The starting design is a 71-residue helical minibinder that lies against an antitermination protein from Serratia, using its second and third helices and the loop just before them. All structures and binding changes here are computed predictions, not lab measurements.

Target sequence: MRDMYEVLSRWGAWARDNKGVGYSSIAAGFKGLLPPQSNGKQACSDNDGLMIDGCIAKLFKFEPEEYELVIRHHYYGQSIRSIARGWKCSDGTVRKKMQAAEGFVGGCLAMLDVKMDMD

Starting binder: SIEELEKELAEILKKIKELPGEIFFTPYKISVLEEIANAKNDEEKEELLKYGIHVFKKRYEVEEMFKKAMQ

Computed backbone of the complex, before any changes:
Amino acid sequence: MRDMYEVLSRWGAWARDNKGVGYSSIAAGFKGLLPPQSNGKQACSDNDGLMIDGCIAKLFKFEPEEYELVIRHHYYGQSIRSIARGWKCSDGTVRKKMQAAEGFVGGCLAMLDVKMDMD
Amino acid sequence: SIEELEKELAEILKKIKELPGEIFFTPYKISVLEEIANAKNDEEKEELLKYGIHVFKKRYEVEEMFKKAMQ
Repeated sequence: MRDMYEVLSRWGAWARDNKGVGYSSIAAGFKGLLPPQSNGKQACSDNDGLMIDGCIAKLFKFEPEEYELVIRHHYYGQSIRSIARGWKCSDGTVRKKMQAAEGFVGGCLAMLDVKMDMD
Repeated sequence: SIEELEKELAEILKKIKELPGEIFFTPYKISVLEEIANAKNDEEKEELLKYGIHVFKKRYEVEEMFKKAMQ
């Protein structure tokens, strides 16, 4: 069973630590956020990161709130509590949305039958 | 050469634009384009262009994989 929270966490580390770190604050309503910082978490491989990133991009079209949550939490490092406060909802509501986002990305990876380096 | 790499990047971005539907890029991919535009010297620009070509070719491949899976 694939741990999708860990998959997204390793994607986030990869995205923050690789050549993609910079002034990426304006896409999909993220204007004004501080640049993401490395936090020492283990990154996935470049091959895995690019595949996962493509699946995350699909999430935007179908579930833009889930997409925003993934980017805020796993890329920008915002806590679940901070996101819940900004959305004026409970931590539990945000955690349910995260589980839905995990299911979507996991479903994409399963449908593509992708063999990832982290598997 | 930088000129050849810029042409190659432009070609793959054009192929992505011609795909049906709206294709979305995450902040990661947007930042790759920004770093290329803001490269400080030719050596850095060449490395960033090579990586960007790789990044966007993979993005195109992912869309083709989804298309095949949906058939």

In the binder's loop, F24 rests on target F60 and Y67, and T26 hydrogen-bonds to target D53. On the second helix, binder P27 meets target F30, I71 and Y75, binder Y28 lies against target W14, A15 and N18, and binder K29 pairs with target D53.

The third helix runs from hydrogen bonds between binder Y51 and H54 and target D46 to a greasy patch, where binder M65 and F66 cover target M51, C108, M111 and L112. Each mutant is made from the parent sequence, meaning the best design so far, and edits always name binder residues.

The first mutant carries F25→I and V32→S, and what happens to predicted binding is that it goes down. In the parent sequence, these positions only graze target Y67 and G20, respectively. The mutant cannot be placed reliably on the target, and such light contacts do not explain the loss.

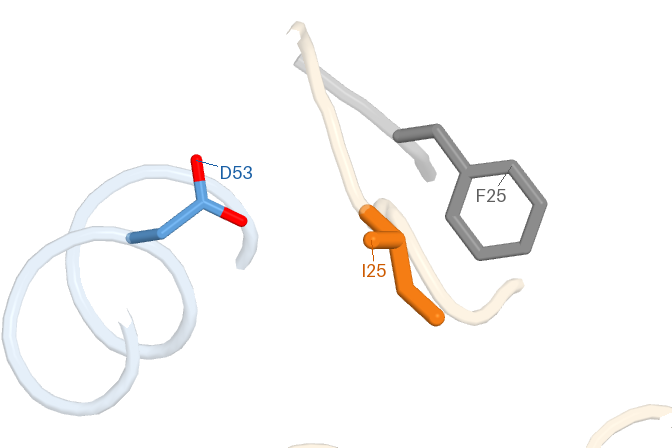
F25→I near target D53, with the old side chain in gray, the new one in orange and target residues in blue. Only one of the repeated predictions is pictured each time, with dashes for its possible hydrogen bonds; a bond that most other predictions lack is treated as absent in the text.

For Y28→M with Y51→R, the computed binding call is a large gain. Binder Y51 offered target D46 a hydrogen bond, whereas the positively charged arginine makes a salt bridge to it and also bonds to the backbone of target K19. The binder shifts, and position 28 leaves target W14, A15 and N18 for Y23, D53 and Y67. The charge pairing probably helps, although the edits share the credit. This mutant becomes the parent sequence.

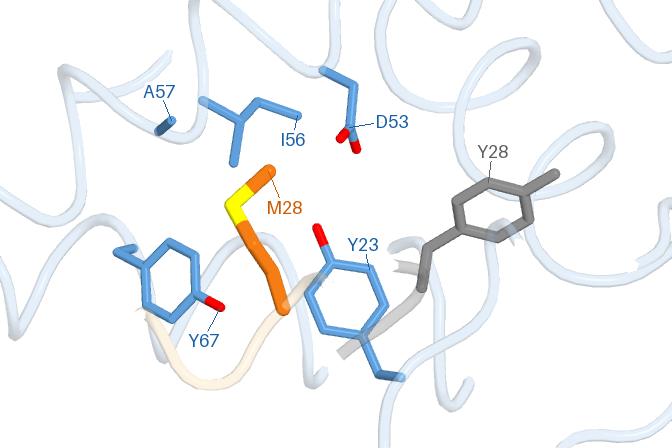
Y28→M among target Y23, D53 and Y67, with the old binder laid onto the new pose.

With I30→G, E34→F, R51→G and E63→Q in place, the binder is expected to bind far worse. Binder I30 and E34 both touched target S24, while binder R51 and E63 made salt bridges to target D46 and K58. No dependable arrangement emerges, perhaps because both charge pairs are removed and the glycines loosen the helices.

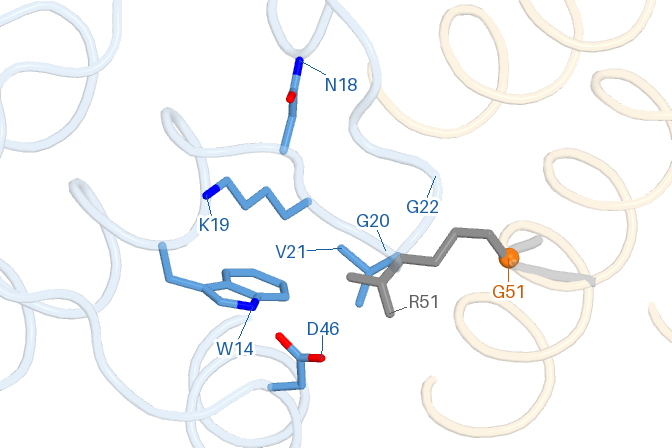
R51→G with target N18, K19 and D46.

Combining T26→S, E47→N, K58→Y and R59→V appears to impair modelled binding severely. Binder S26 trades contact with target F60 for a hydrogen bond to target D53, and binder Y58 keeps target L50 while adding M51. However, binder N47 loses the salt bridge to target K19, and binder R51 lets go of that residue's backbone. The looser hold there may outweigh the additions.

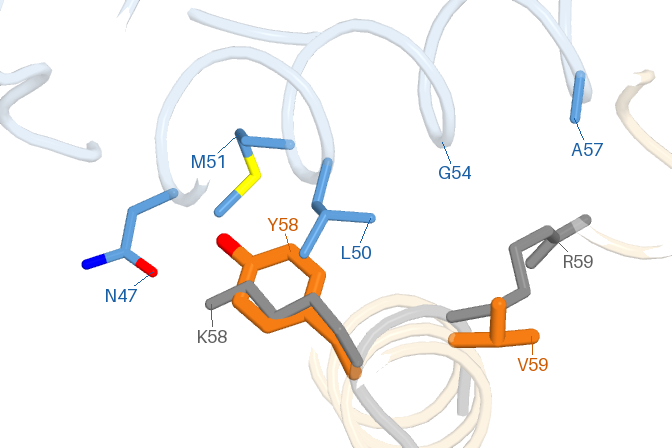
K58→Y and R59→V beside target L50, M51 and G54.

Under E34→P and E47→F, predicted binding is badly impaired. Position 34 loses its hydrogen bond to target S24, and position 47 merely brushes target K19, its former salt-bridge partner. Proline also tends to disrupt a helix from within, so either edit could be responsible.

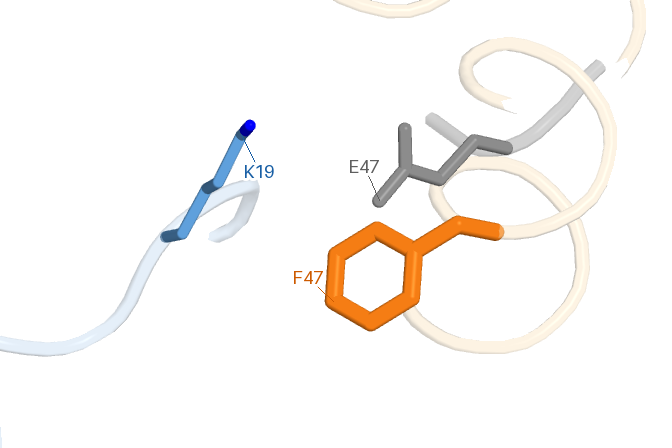
E47→F beside target K19.

With P27→S and E35→I, computed binding goes sharply down. Position 27 moves from target F60 to Y23 and S24 as the binder repositions. Isoleucine at 35 still touches target G20, but its side chain cannot hydrogen-bond, and binder H54 also loses its bond to target D46. A new bond from the serine to the backbone of target S24 seems not to compensate.

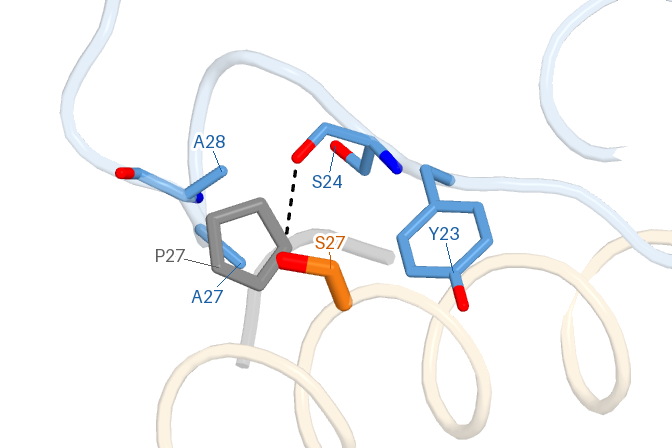
P27→S near target Y23 and S24, with the old binder laid onto the new pose.

The prediction for P27→W, K29→W, K58→M and F66→W is a heavy loss. Binder K29 had a salt bridge to target D53, and binder F66 nestled among target C55, K58, C108, M111 and L112. Three bulky tryptophans may be more than this surface can accommodate, though there is no trustworthy placement to confirm it.

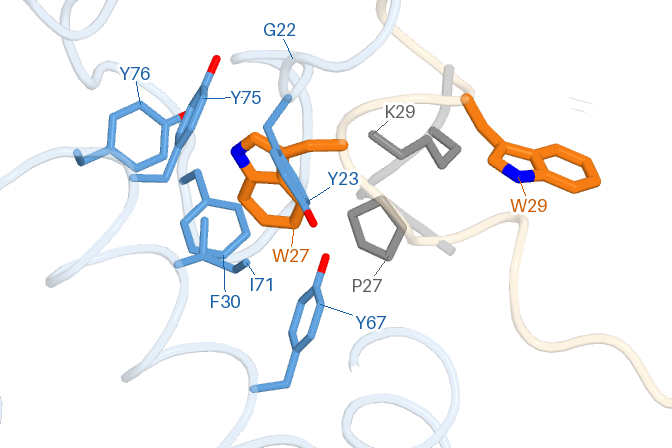
P27→W and K29→W near target Y23, Y67 and Y75, with the mutant laid onto the earlier pose.

Given I30→M, E35→I, E47→A and M65→R, the binder is predicted to hold the target much less well. The first three edits give up contact with target S24, a hydrogen bond to target G20 and the salt bridge to target K19. The binder shifts, and its R65 keeps only target V114, where methionine also reached M51 and L112. A charge probably suits that oily patch poorly.

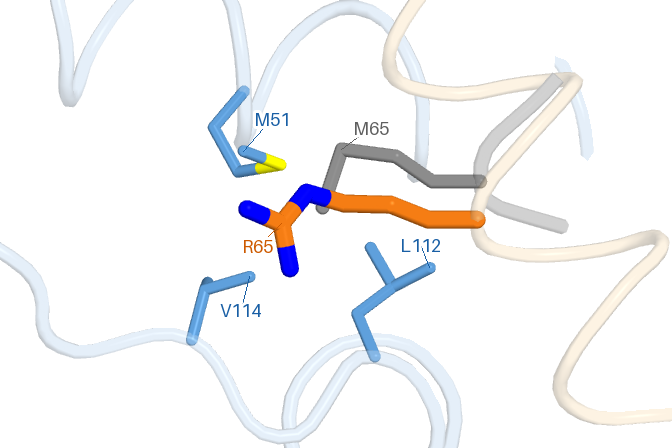
M65→R with target M51, L112 and V114.

R51→S together with E63→G appears to weaken predicted binding greatly. Neither replacement can form the old salt bridges to target D46 and K58, and the binder's position becomes uncertain. This suggests that at least one of those pairs anchors the third helix.

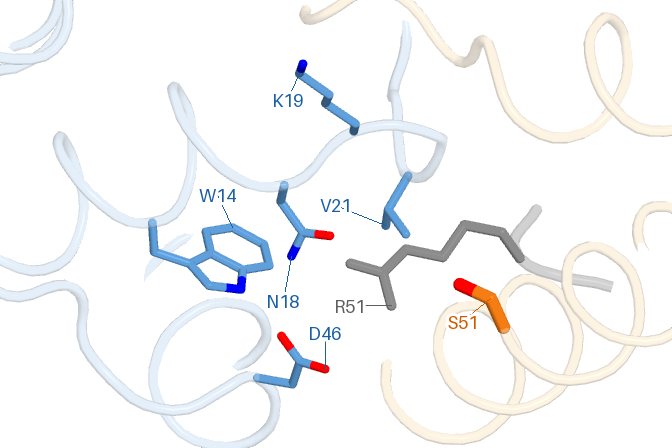
R51→S with target N18, K19 and D46.

Modelled binding under E22→D, R51→A, V55→L and V62→G is strongly impaired. Binder E22 had no lasting contact, but alanine removes the charge facing target D46, and glycine removes the side chain that covered target M51 and G54. As with glycine or serine at 51, no convincing complex forms. That points toward the arginine, although it is never replaced alone.

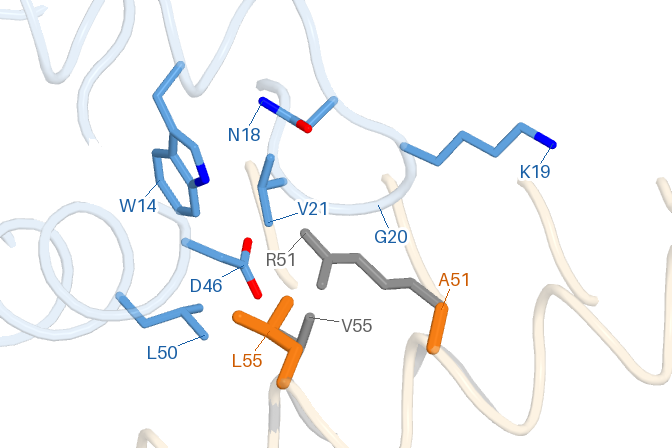
R51→A and V55→L near target K19, D46 and L50, with the mutant laid onto the earlier pose.

What happens with M28→F, S31→N, K45→R and K58→R is that predicted binding falls. Position 28 keeps target Y23 but exchanges target D53 and Y67 for I71 and Y75. Binder R58 adds a bond to the backbone of target N47, and position 45 stays out of contact. The cost may lie with binder N31, which lacks serine's hydrogen bond to target G22, or binder M65, which leaves target L112.

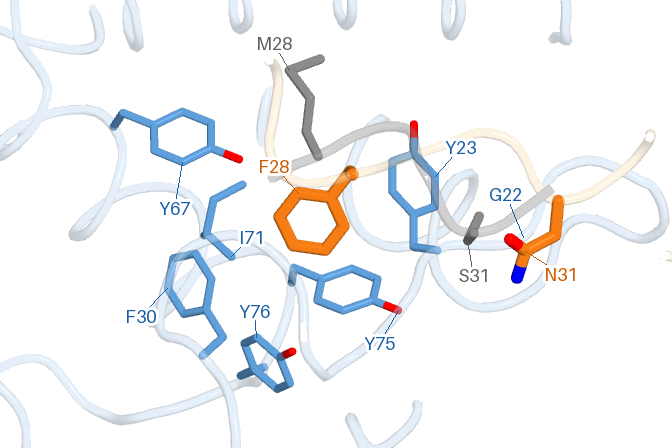
M28→F and S31→N among target G22, Y23, I71 and Y75.

The computed call for F24→Y, K29→E, I30→R and S31→D is a gain. The binder resettles, bringing the previously idle position 24 onto target F60 and Y67. Position 31 now hydrogen-bonds to target Y75 in place of G22, and binder P27 meets target I71 and Y75.

There are apparent costs: binder R30 loses target S24, and binder E29 puts a negative charge beside target D53, where lysine made a salt bridge. The new contacts with aromatic residues plausibly outweigh them. All four edits enter the parent sequence.

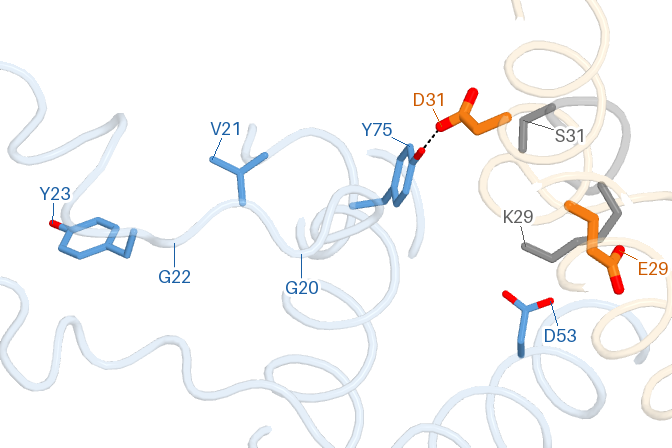
S31→D and K29→E with target G22, D53 and Y75.

With Y24→W and F25→I in place, the binder is expected to bind worse. Tryptophan keeps target F60 and Y67 and even hydrogen-bonds to the latter, while position 25 still just skims target Y67. The contacts do not explain the drop. F25→I has now featured in two losses, but neither isolates it.

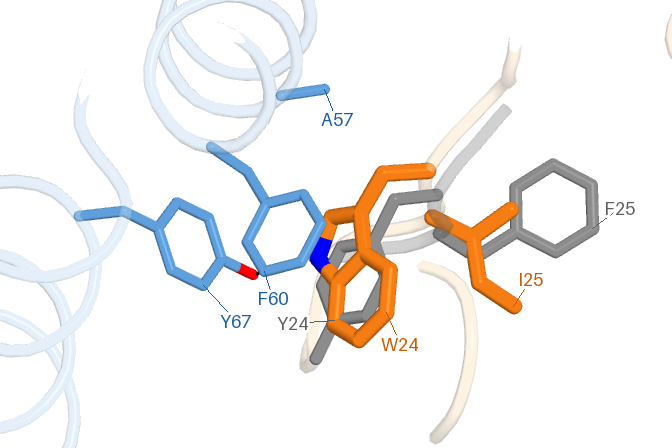
Y24→W and F25→I beside target A57, F60 and Y67.

P27→E plus F66→D appears to do major harm to computed binding. Binder P27 lay on target I71 and Y75, and binder F66 filled the patch around target C108, M111 and L112. Burying acids on these largely nonpolar surfaces would mean stripping away their water, which may be why the mutant finds no reliable seat.

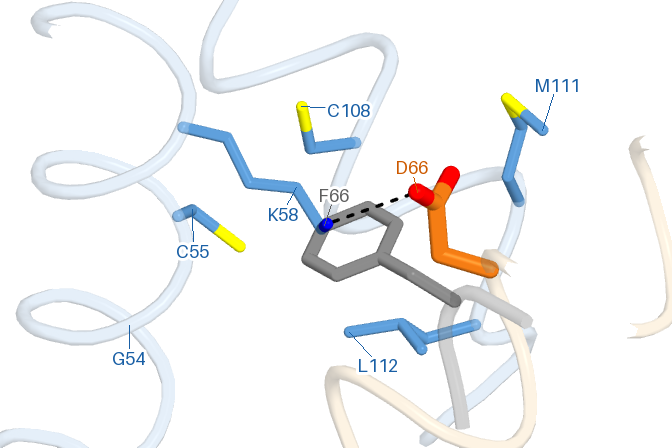
F66→D among target C55, K58, C108, M111 and L112.

Under V55→M and A69→I, predicted binding is greatly reduced. Position 55 retains target L50, and position 69 adds target L112 to M111. Yet the binder moves, pulling its P27 off target I71 and Y75 and its M28 off target D53. Extra bulk on the third helix may lever the second out of place.

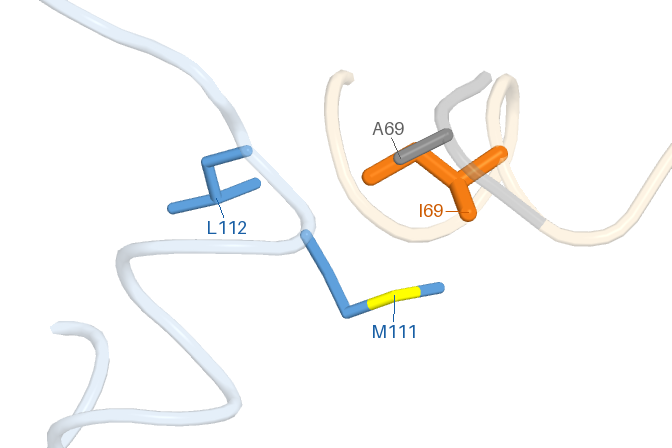
A69→I against target M111 and L112.

With Y24→F and F66→W, modelled binding goes down. Position 24 still lies on target F60 and Y67, but binder W66 keeps only target K58 and C108, losing C55, M111 and L112. The larger ring seems a poorer fit, though the missing hydroxyl at 24 could also contribute.

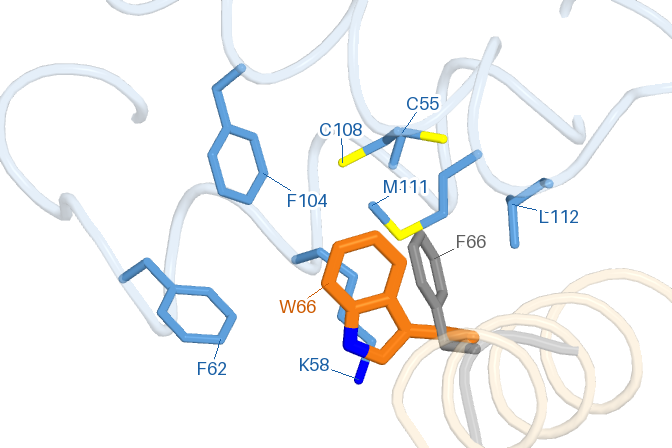
F66→W with target C55, K58, C108, M111 and L112.

For P27→V with M28→F, the binding call is a predicted gain. Valine keeps target I71 and Y75 and adds a backbone hydrogen bond to target Y67, possibly because it has the backbone NH that proline lacks. Phenylalanine retains methionine's contacts with target W14, A15 and D53 and extends to N18, K19 and L50. M28→F was earlier part of a loss, with its ring facing other residues, so its value probably depends on the setting. Both edits join the parent sequence.

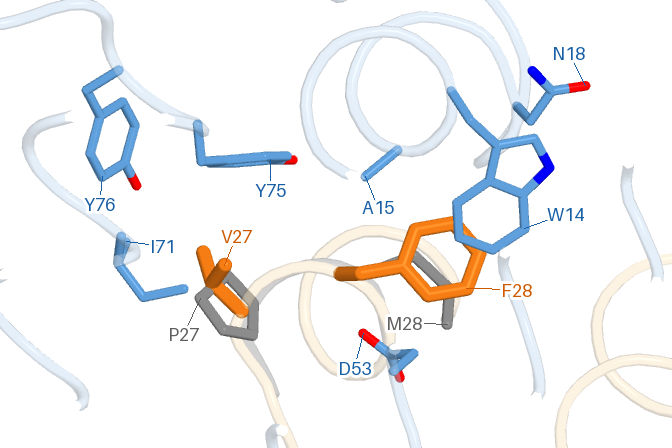
M28→F and P27→V among target W14, N18, D53, I71 and Y75.

Carrying Y24→F, V27→P, R30→K and V62→I, the binder is predicted to bind less well. Proline gives up the backbone bond to target Y67, position 24 swaps target K61 for Y67, and binder T26 slips off target I56. Little changes at 30 and 62. The missing bond is a plausible cause, despite a new salt bridge between binder D31 and target K19.

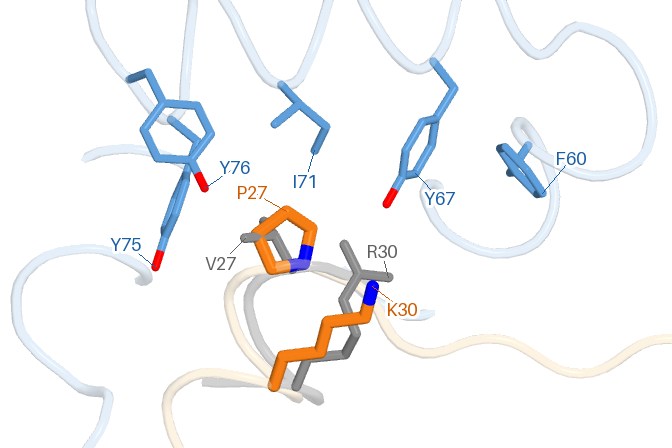
V27→P and R30→K near target F60, Y67, I71 and Y75.

The best design overall is therefore the parent sequence that took in P27→V and M28→F. It differs from the start by F24→Y, P27→V, Y28→F, K29→E, I30→R, S31→D and Y51→R, and it is predicted to bind far better, with a confidently modelled interface.

Final binder: SIEELEKELAEILKKIKELPGEIYFTVFERDVLEEIANAKNDEEKEELLKRGIHVFKKRYEVEEMFKKAMQ

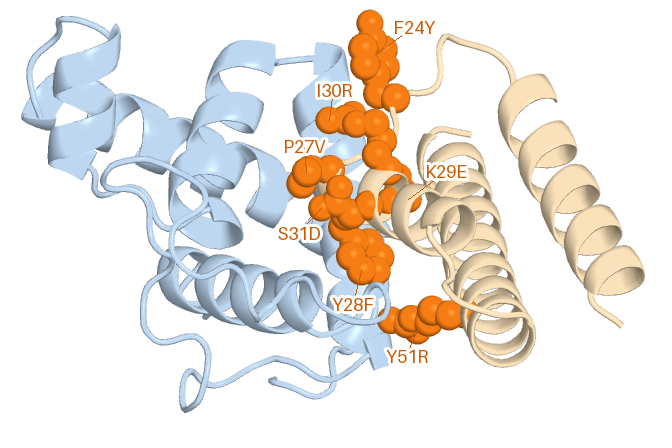
The final complex, with the target in pale blue, the binder in pale orange and side chains that differ from the start as orange spheres.

In the binder's loop and second helix, the predictions favor tyrosine at 24 against target F60 and K61, valine at 27 on target I71 and Y75 with its backbone bonded to Y67, and phenylalanine at 28 between target W14 and L50. Binder T26 and D31 supply hydrogen bonds to target D53 and Y75. Because the edits came in groups, these preferences are best read as a combination.

Along the third helix, they favor arginine at 51 opposite target D46 and glutamate at 63 opposite target K58. The nonpolar surface is covered by valines at 55 and 62 on target L50 and M51, then methionine at 65 and phenylalanine at 66 around target L112. The changes to avoid, judging by the predicted losses, are removing those salt bridges, putting charge into the greasy patch, adding bulk at 55, 66 or 69, and placing glycine or proline in the middle of a binding helix.